Interviewer: Which surface of the target does this nanobody cover?

Designer: A mostly helical face of an XRE family transcriptional regulator from Micrococcales, taking in a helix near the N-terminus and the loop after it. The structures are all computed, and every effect comes from comparing predicted interfaces rather than from measurement.

Interviewer: The target sequence is MDHINTKQISDKVASAIARNDRSLASVAEAVGIPKTTFNRKINGRTDFYMGELIAIAVALGVGLDEFVPDNVPMHVRAAA

The starting nanobody is EVQLVESGGGLVQAGGSLRLSCVASGIDISNNVMAWYRQPPGNERDWVATIVQDRTFYADSVKGRFTVSRDNAKNTLYLQMNSLEPEDTATYYCWDVNDNIWGQGTLVTVSS

Folding the sequences together gives this model.
Amino acid sequence: MDHINTKQISDKVASAIARNDRSLASVAEAVGIPKTTFNRKINGRTDFYMGELIAIAVALGVGLDEFVPDNVPMHVRAAA
Amino acid sequence: EVQLVESGGGLVQAGGSLRLSCVASGIDISNNVMAWYRQPPGNERDWVATIVQDRTFYADSVKGRFTVSRDNAKNTLYLQMNSLEPEDTATYYCWDVNDNIWGQGTLVTVSS
Repeated sequence: MDHINTKQISDKVASAIARNDRSLASVAEAVGIPKTTFNRKINGRTDFYMGELIAIAVALGVGLDEFVPDNVPMHVRAAA
Repeated sequence: EVQLVESGGGLVQAGGSLRLSCVASGIDISNNVMAWYRQPPGNERDWVATIVQDRTFYADSVKGRFTVSRDNAKNTLYLQMNSLEPEDTATYYCWDVNDNIWGQGTLVTVSS
């Protein structure tokens, strides 16, 4: 079984932010997460809460499935 | 002063390869989210690739042909571009996503 961890999710969040032409600081401000806390979560040191992931997805205008690691089964990715 | 300086662009025939470099000065990029963007002539800029720690992400149009990497000892980001196509013609930009710093760009022209 492939390992799914916080770092895989946080890396996907970081990439989604960069892909949408946003700085980390600008997204942190938009979703109300202090910059220091946001950087810790982006580096995988602490988990994003589901509410935070949803807020980031809304701020970027993307689907939540953007944050789901590639090794997650298709039926889970489709529901996200 | 903090700078990202791209180099390695030029004229290349379709099917060819180029390696772009982005040298950072005044800032340590080793733990930052770094990205490559490109702006085709007369068009909006498009995302190309992102590197987060050891993990890389690519636009569908370049997947399998381009590789982003970095050398932390040299504080340098790279983009290896293989199997180049005329549609890859653009100015390529290096971006430090953490600090919101862009390079000046390096022009890549791919002739058919």

Numbering runs sequentially along each chain, without an antibody scheme. How do they meet?

Designer: The binder's CDR2 lies along the target helix from K7 to S15, and CDR3 covers target A18 to L24. Framework residues Y37, R45 and W47 reach the target around R19 and D21.

Interviewer: Each round mutates the best design so far, the parent sequence. What does F57Y in the binder's CDR2 do?

Designer: Computed binding goes down. F57 rests against target D11, K12 and S15, and with tyrosine there is no reliable docking. The added hydroxyl may be hard to accommodate.

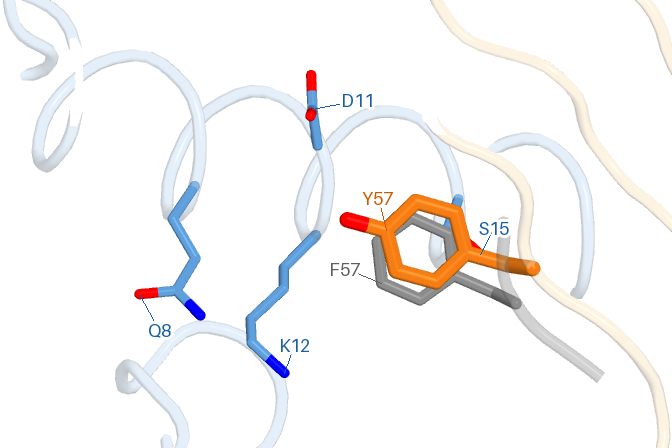
F57Y near target Q8, D11, K12 and S15, with the old side chain gray, the new one orange and target residues blue. In every panel, a dashed line is a polar contact in that particular model; only those that persist from model to model count as bonds in the text.

Interviewer: And R55I, also in CDR2?

Designer: It ranks higher and becomes the parent sequence. Isoleucine still touches target D11 but gives up arginine's salt bridge. Binder T50 gains contact with target A18, while binder Q53 loses a hydrogen bond to the backbone of target N43. These contacts don't readily explain the gain.

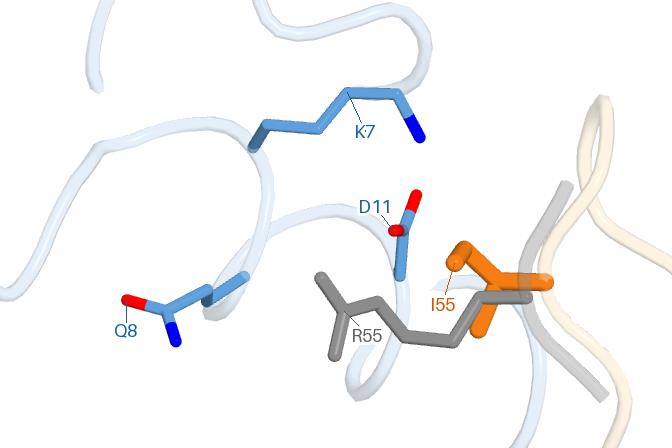
R55I beside target K7, Q8 and D11.

Interviewer: What about F57Y on this background?

Designer: It is predicted to weaken binding greatly. Phenylalanine's packing on target D11, K12 and S15 again gives way to an uncertain placement, so I55 stays and the tyrosine does not.

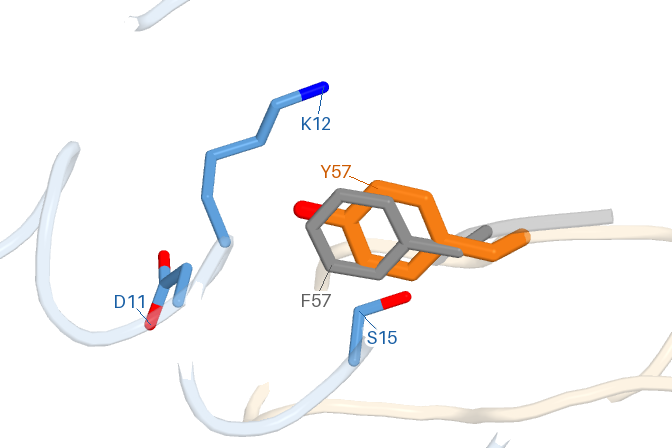
F57Y beside target D11, K12 and S15.

Interviewer: How does Q53R in CDR2 fare?

Designer: This mutation is predicted to strengthen binding and is kept. Glutamine only grazes target K7 and N43, whereas arginine lies against K7 and forms a salt bridge with D11. Its reach and charge plausibly suit an acid left unpaired by R55I.

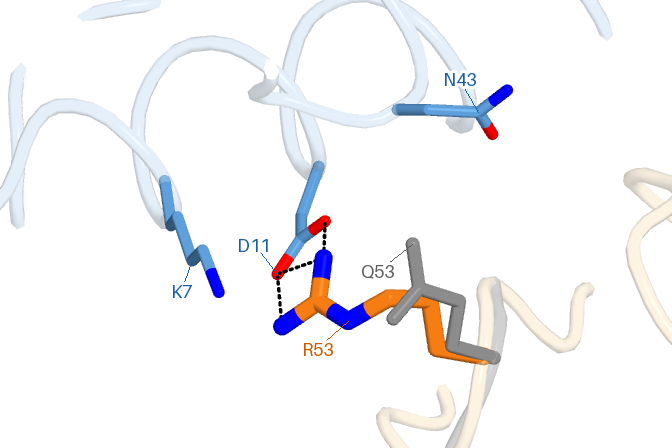
Q53R with target K7, D11 and N43.

Interviewer: What happens with V97Y in CDR3?

Designer: Computed binding drops sharply. Valine nestles against target A18, S23 and L24, with a backbone-to-backbone hydrogen bond to L24. The variant has no trustworthy pose, perhaps because a large ring prevents the backbones from approaching.

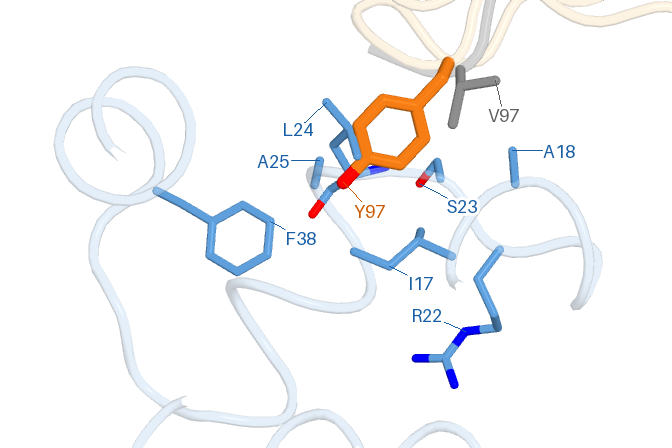
V97Y laid onto the earlier design's pose, with target I17, A18, R22, S23, L24, A25 and F38.

Interviewer: And T50Y in CDR2?

Designer: It ranks far lower. Threonine sits against target S15 and A18, and the tyrosine variant cannot be placed with confidence. Such small target residues probably bring the helix too close for a bulky neighbor.

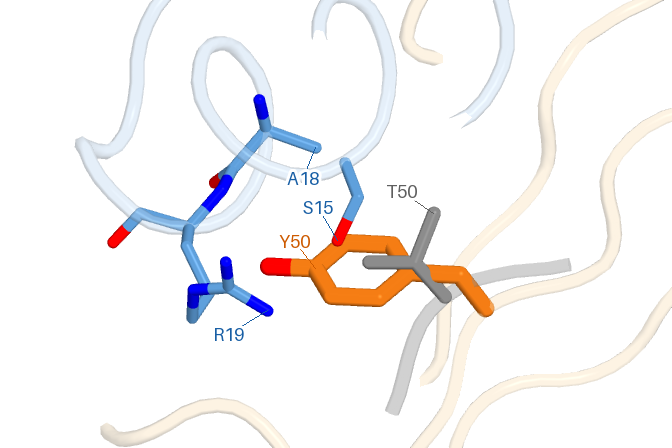
T50Y facing target S15, A18 and R19.

Interviewer: What does W95R do in CDR3?

Designer: It is predicted to boost binding and is carried forward. Tryptophan's packing across target A18, D21, R22 and S23 is replaced by an arginine hydrogen bond to the R22 backbone. Binder T50 gains a hydrogen bond to target S15, and binder D99 a salt bridge to target K35, though binder Y37 loses its hold on target R19 and D21. The benefit may come from this wider resettling.

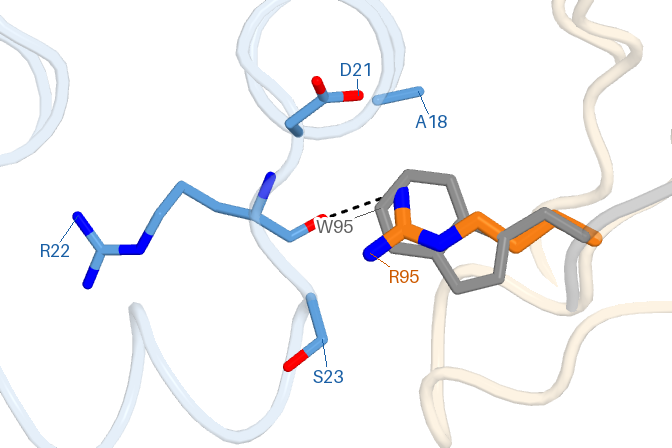
W95R near target A18, D21, R22 and S23.

Interviewer: What about I55R, restoring the original residue?

Designer: Computed binding is essentially unchanged, so the parent sequence keeps I55. Isoleucine touches only target D11, while arginine adds a salt bridge there and contact with Q8. Binder R53 packs against target K7 and N43, and the backbone of binder N31 hydrogen-bonds to N43. The extra contacts bring no clear advantage.

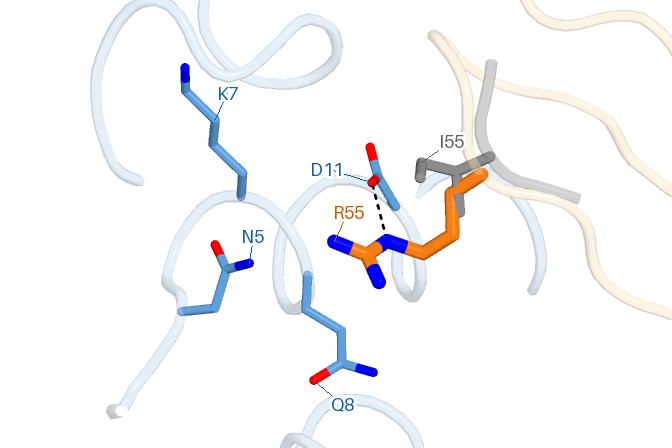
I55R with target N5, K7, Q8 and D11.

Interviewer: And N100R in CDR3?

Designer: The variant is predicted to bind more weakly. Asparagine rests on target S23, but arginine merely brushes S23 and S26. Binder R95 gains a salt bridge with target D21, apparently too little to compensate.

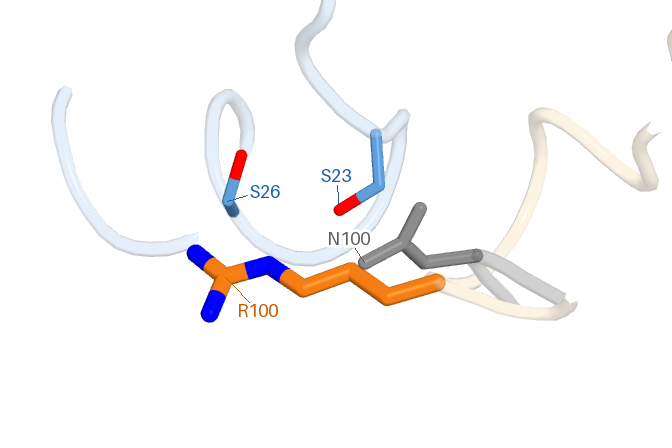
N100R near target S23 and S26.

Interviewer: How does F57R+V97D+N100T turn out?

Designer: It is predicted to diminish binding severely, and no dependable complex emerges. The binder's F57 ring, V97 against target A18 and L24, and N100 against target S23 all change together. Charging two nonpolar contacts could be costly, but the blame cannot be divided.

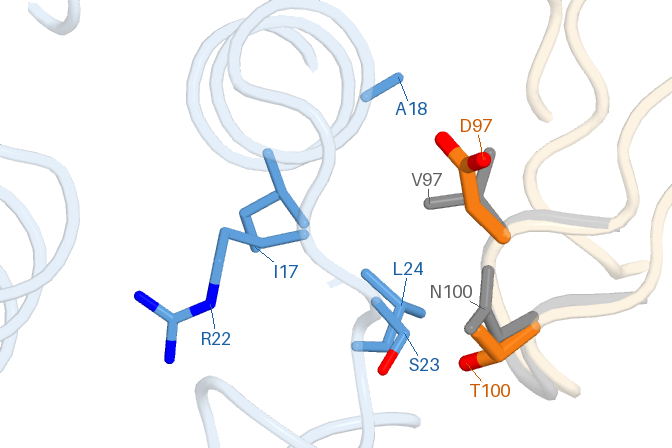
V97D+N100T laid onto the earlier design's pose, with target I17, A18, R22, S23 and L24.

Interviewer: What about D28I in CDR1?

Designer: It ranks about level and is not adopted. Neither aspartate nor isoleucine makes a lasting contact with the target.

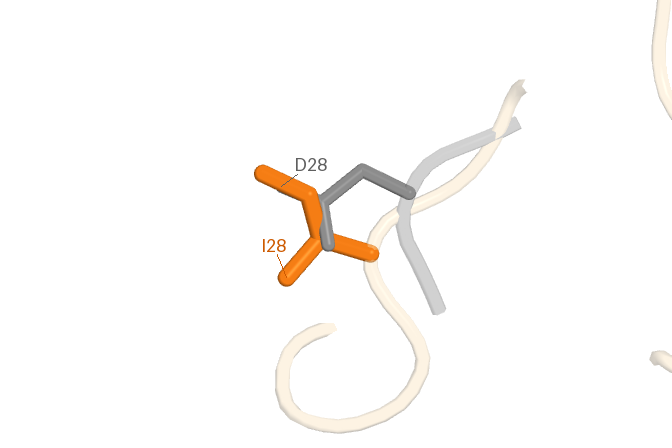
D28I, with no target residue close enough to be drawn.

Interviewer: And D28I+N31S+I55R?

Designer: Computed binding goes up, making this the parent sequence. Binder I28 stays clear of the target, and S31, like the asparagine before it, just skims target N43. R55 adds the contact with target Q8 and the salt bridge to D11, while binder R53 settles against target K7 and N43. Meanwhile, binder N100 leaves target S23, and binder D54 comes near the like-charged D11.

D28I and I55R each make little difference alone, and N31S has no round of its own, so the credit belongs to the combination.

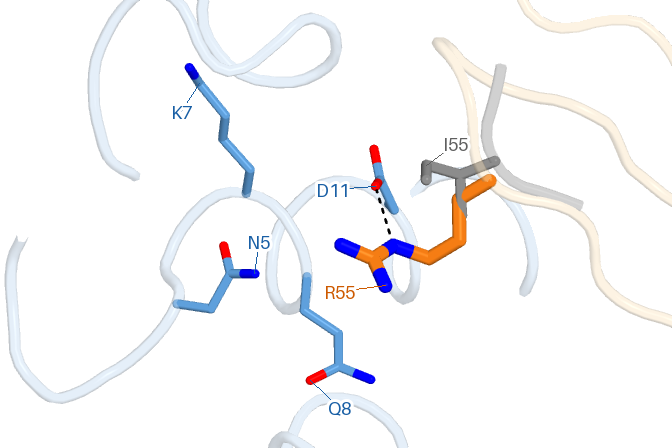
I55R beside target N5, K7, Q8 and D11.

Interviewer: What does F57Q do?

Designer: It is predicted to weaken binding substantially. Of phenylalanine's three target partners, glutamine retains only S15. Binder T50 also loses its hydrogen bond to S15, binder V52 its contact with target A14, and binder R53 its contact with target K7. The ring may help seat the whole of CDR2.

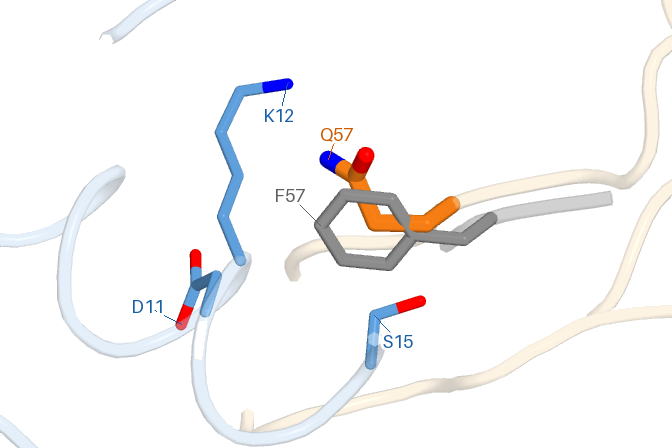
F57Q with target D11, K12 and S15.

Interviewer: And A35Y+T50I+R55P?

Designer: That combination ranks much lower, with no convincing pose. In the parent sequence, binder A35 hardly reaches target A18, T50 hydrogen-bonds to target S15, and R55 pairs with target D11. Added bulk, a missing hydroxyl or proline's backbone constraint could each contribute.

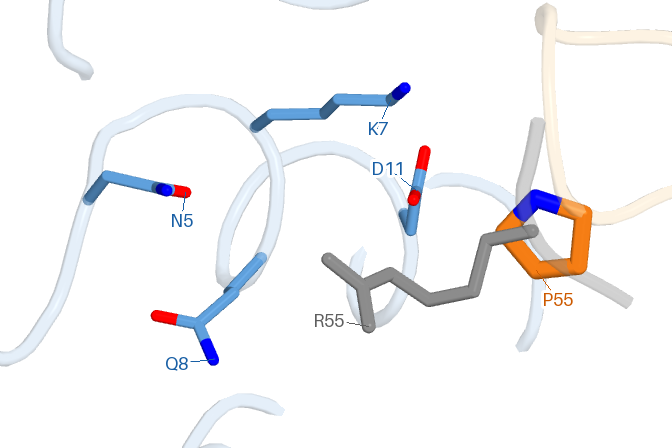
R55P near target N5, K7, Q8 and D11.

Interviewer: How about S31A+V52L+V97W?

Designer: Computed binding falls steeply, and the docking becomes uncertain. Binder S31 is peripheral, but V52 fits against target D11 and A14, and V97 against target A18 and L24. Enlarging both valines may crowd the interface, echoing V97Y, though no single mutation is isolated here.

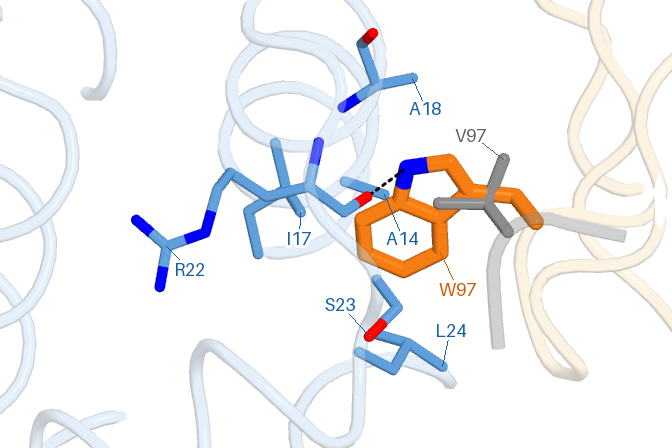
V97W with target A14, I17, A18, R22, S23 and L24.

Interviewer: What happens with F57L?

Designer: This variant is predicted to bind far more weakly. Yet leucine touches the same target D11, K12 and S15, binder R53 gains hydrogen bonds to the backbone of target I42 and N43, and binder D54 moves away from D11. The contacts don't account for the loss, although phenylalanine's flat shape may matter.

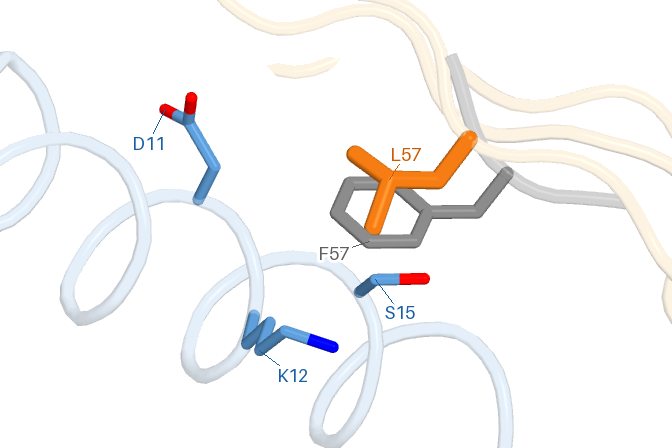
F57L against target D11, K12 and S15.

Interviewer: And T50R+V52T+D99N?

Designer: It ranks far below the parent sequence and finds no credible pose. It replaces the binder's T50 hydroxyl at target S15, makes the V52 contact with target A14 more polar, and removes the D99 charge that pairs with target K35. Any of these could be responsible.

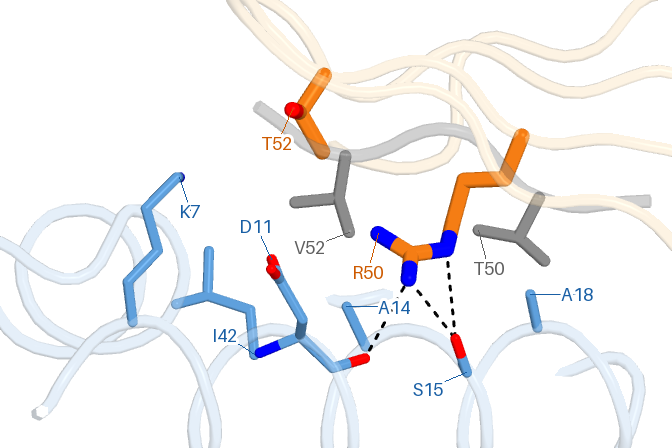
T50R+V52T with target K7, D11, A14, S15, A18 and I42.

Interviewer: Which design is best overall?

Designer: The one carrying D28I+N31S+Q53R+W95R, with position 55 back to arginine. It ranks far higher than the start, and its predicted interface is confident.

Its sequence is EVQLVESGGGLVQAGGSLRLSCVASGIIISSNVMAWYRQPPGNERDWVATIVRDRTFYADSVKGRFTVSRDNAKNTLYLQMNSLEPEDTATYYCRDVNDNIWGQGTLVTVSS

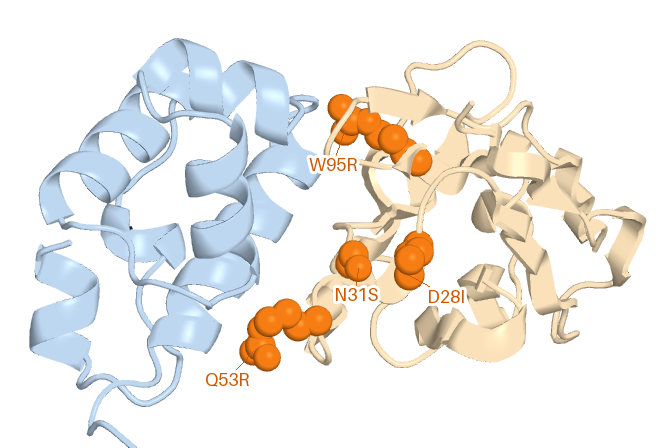
The final complex, with the target pale blue, the binder pale orange and side chains that differ from the start as orange spheres.

Interviewer: So what does this target want from a binder?

Designer: Along the helix, the predictions favor phenylalanine at binder position 57, over target D11, K12 and S15, and arginine at 53 to pair with D11. Position 55 accepts arginine or isoleucine, depending on context. Compact T50 and V52 fit against target S15 and A14.

At the target's loop, they favor arginine over tryptophan at binder 95, reaching the R22 backbone, and a small nonpolar V97 whose backbone bonds to target L24. Binder D99 adds a salt bridge to target K35, though its value is not isolated.

The predictions argue against bulk at 50 or 97, arginine at 100, and exchanging F57, even for tyrosine or leucine.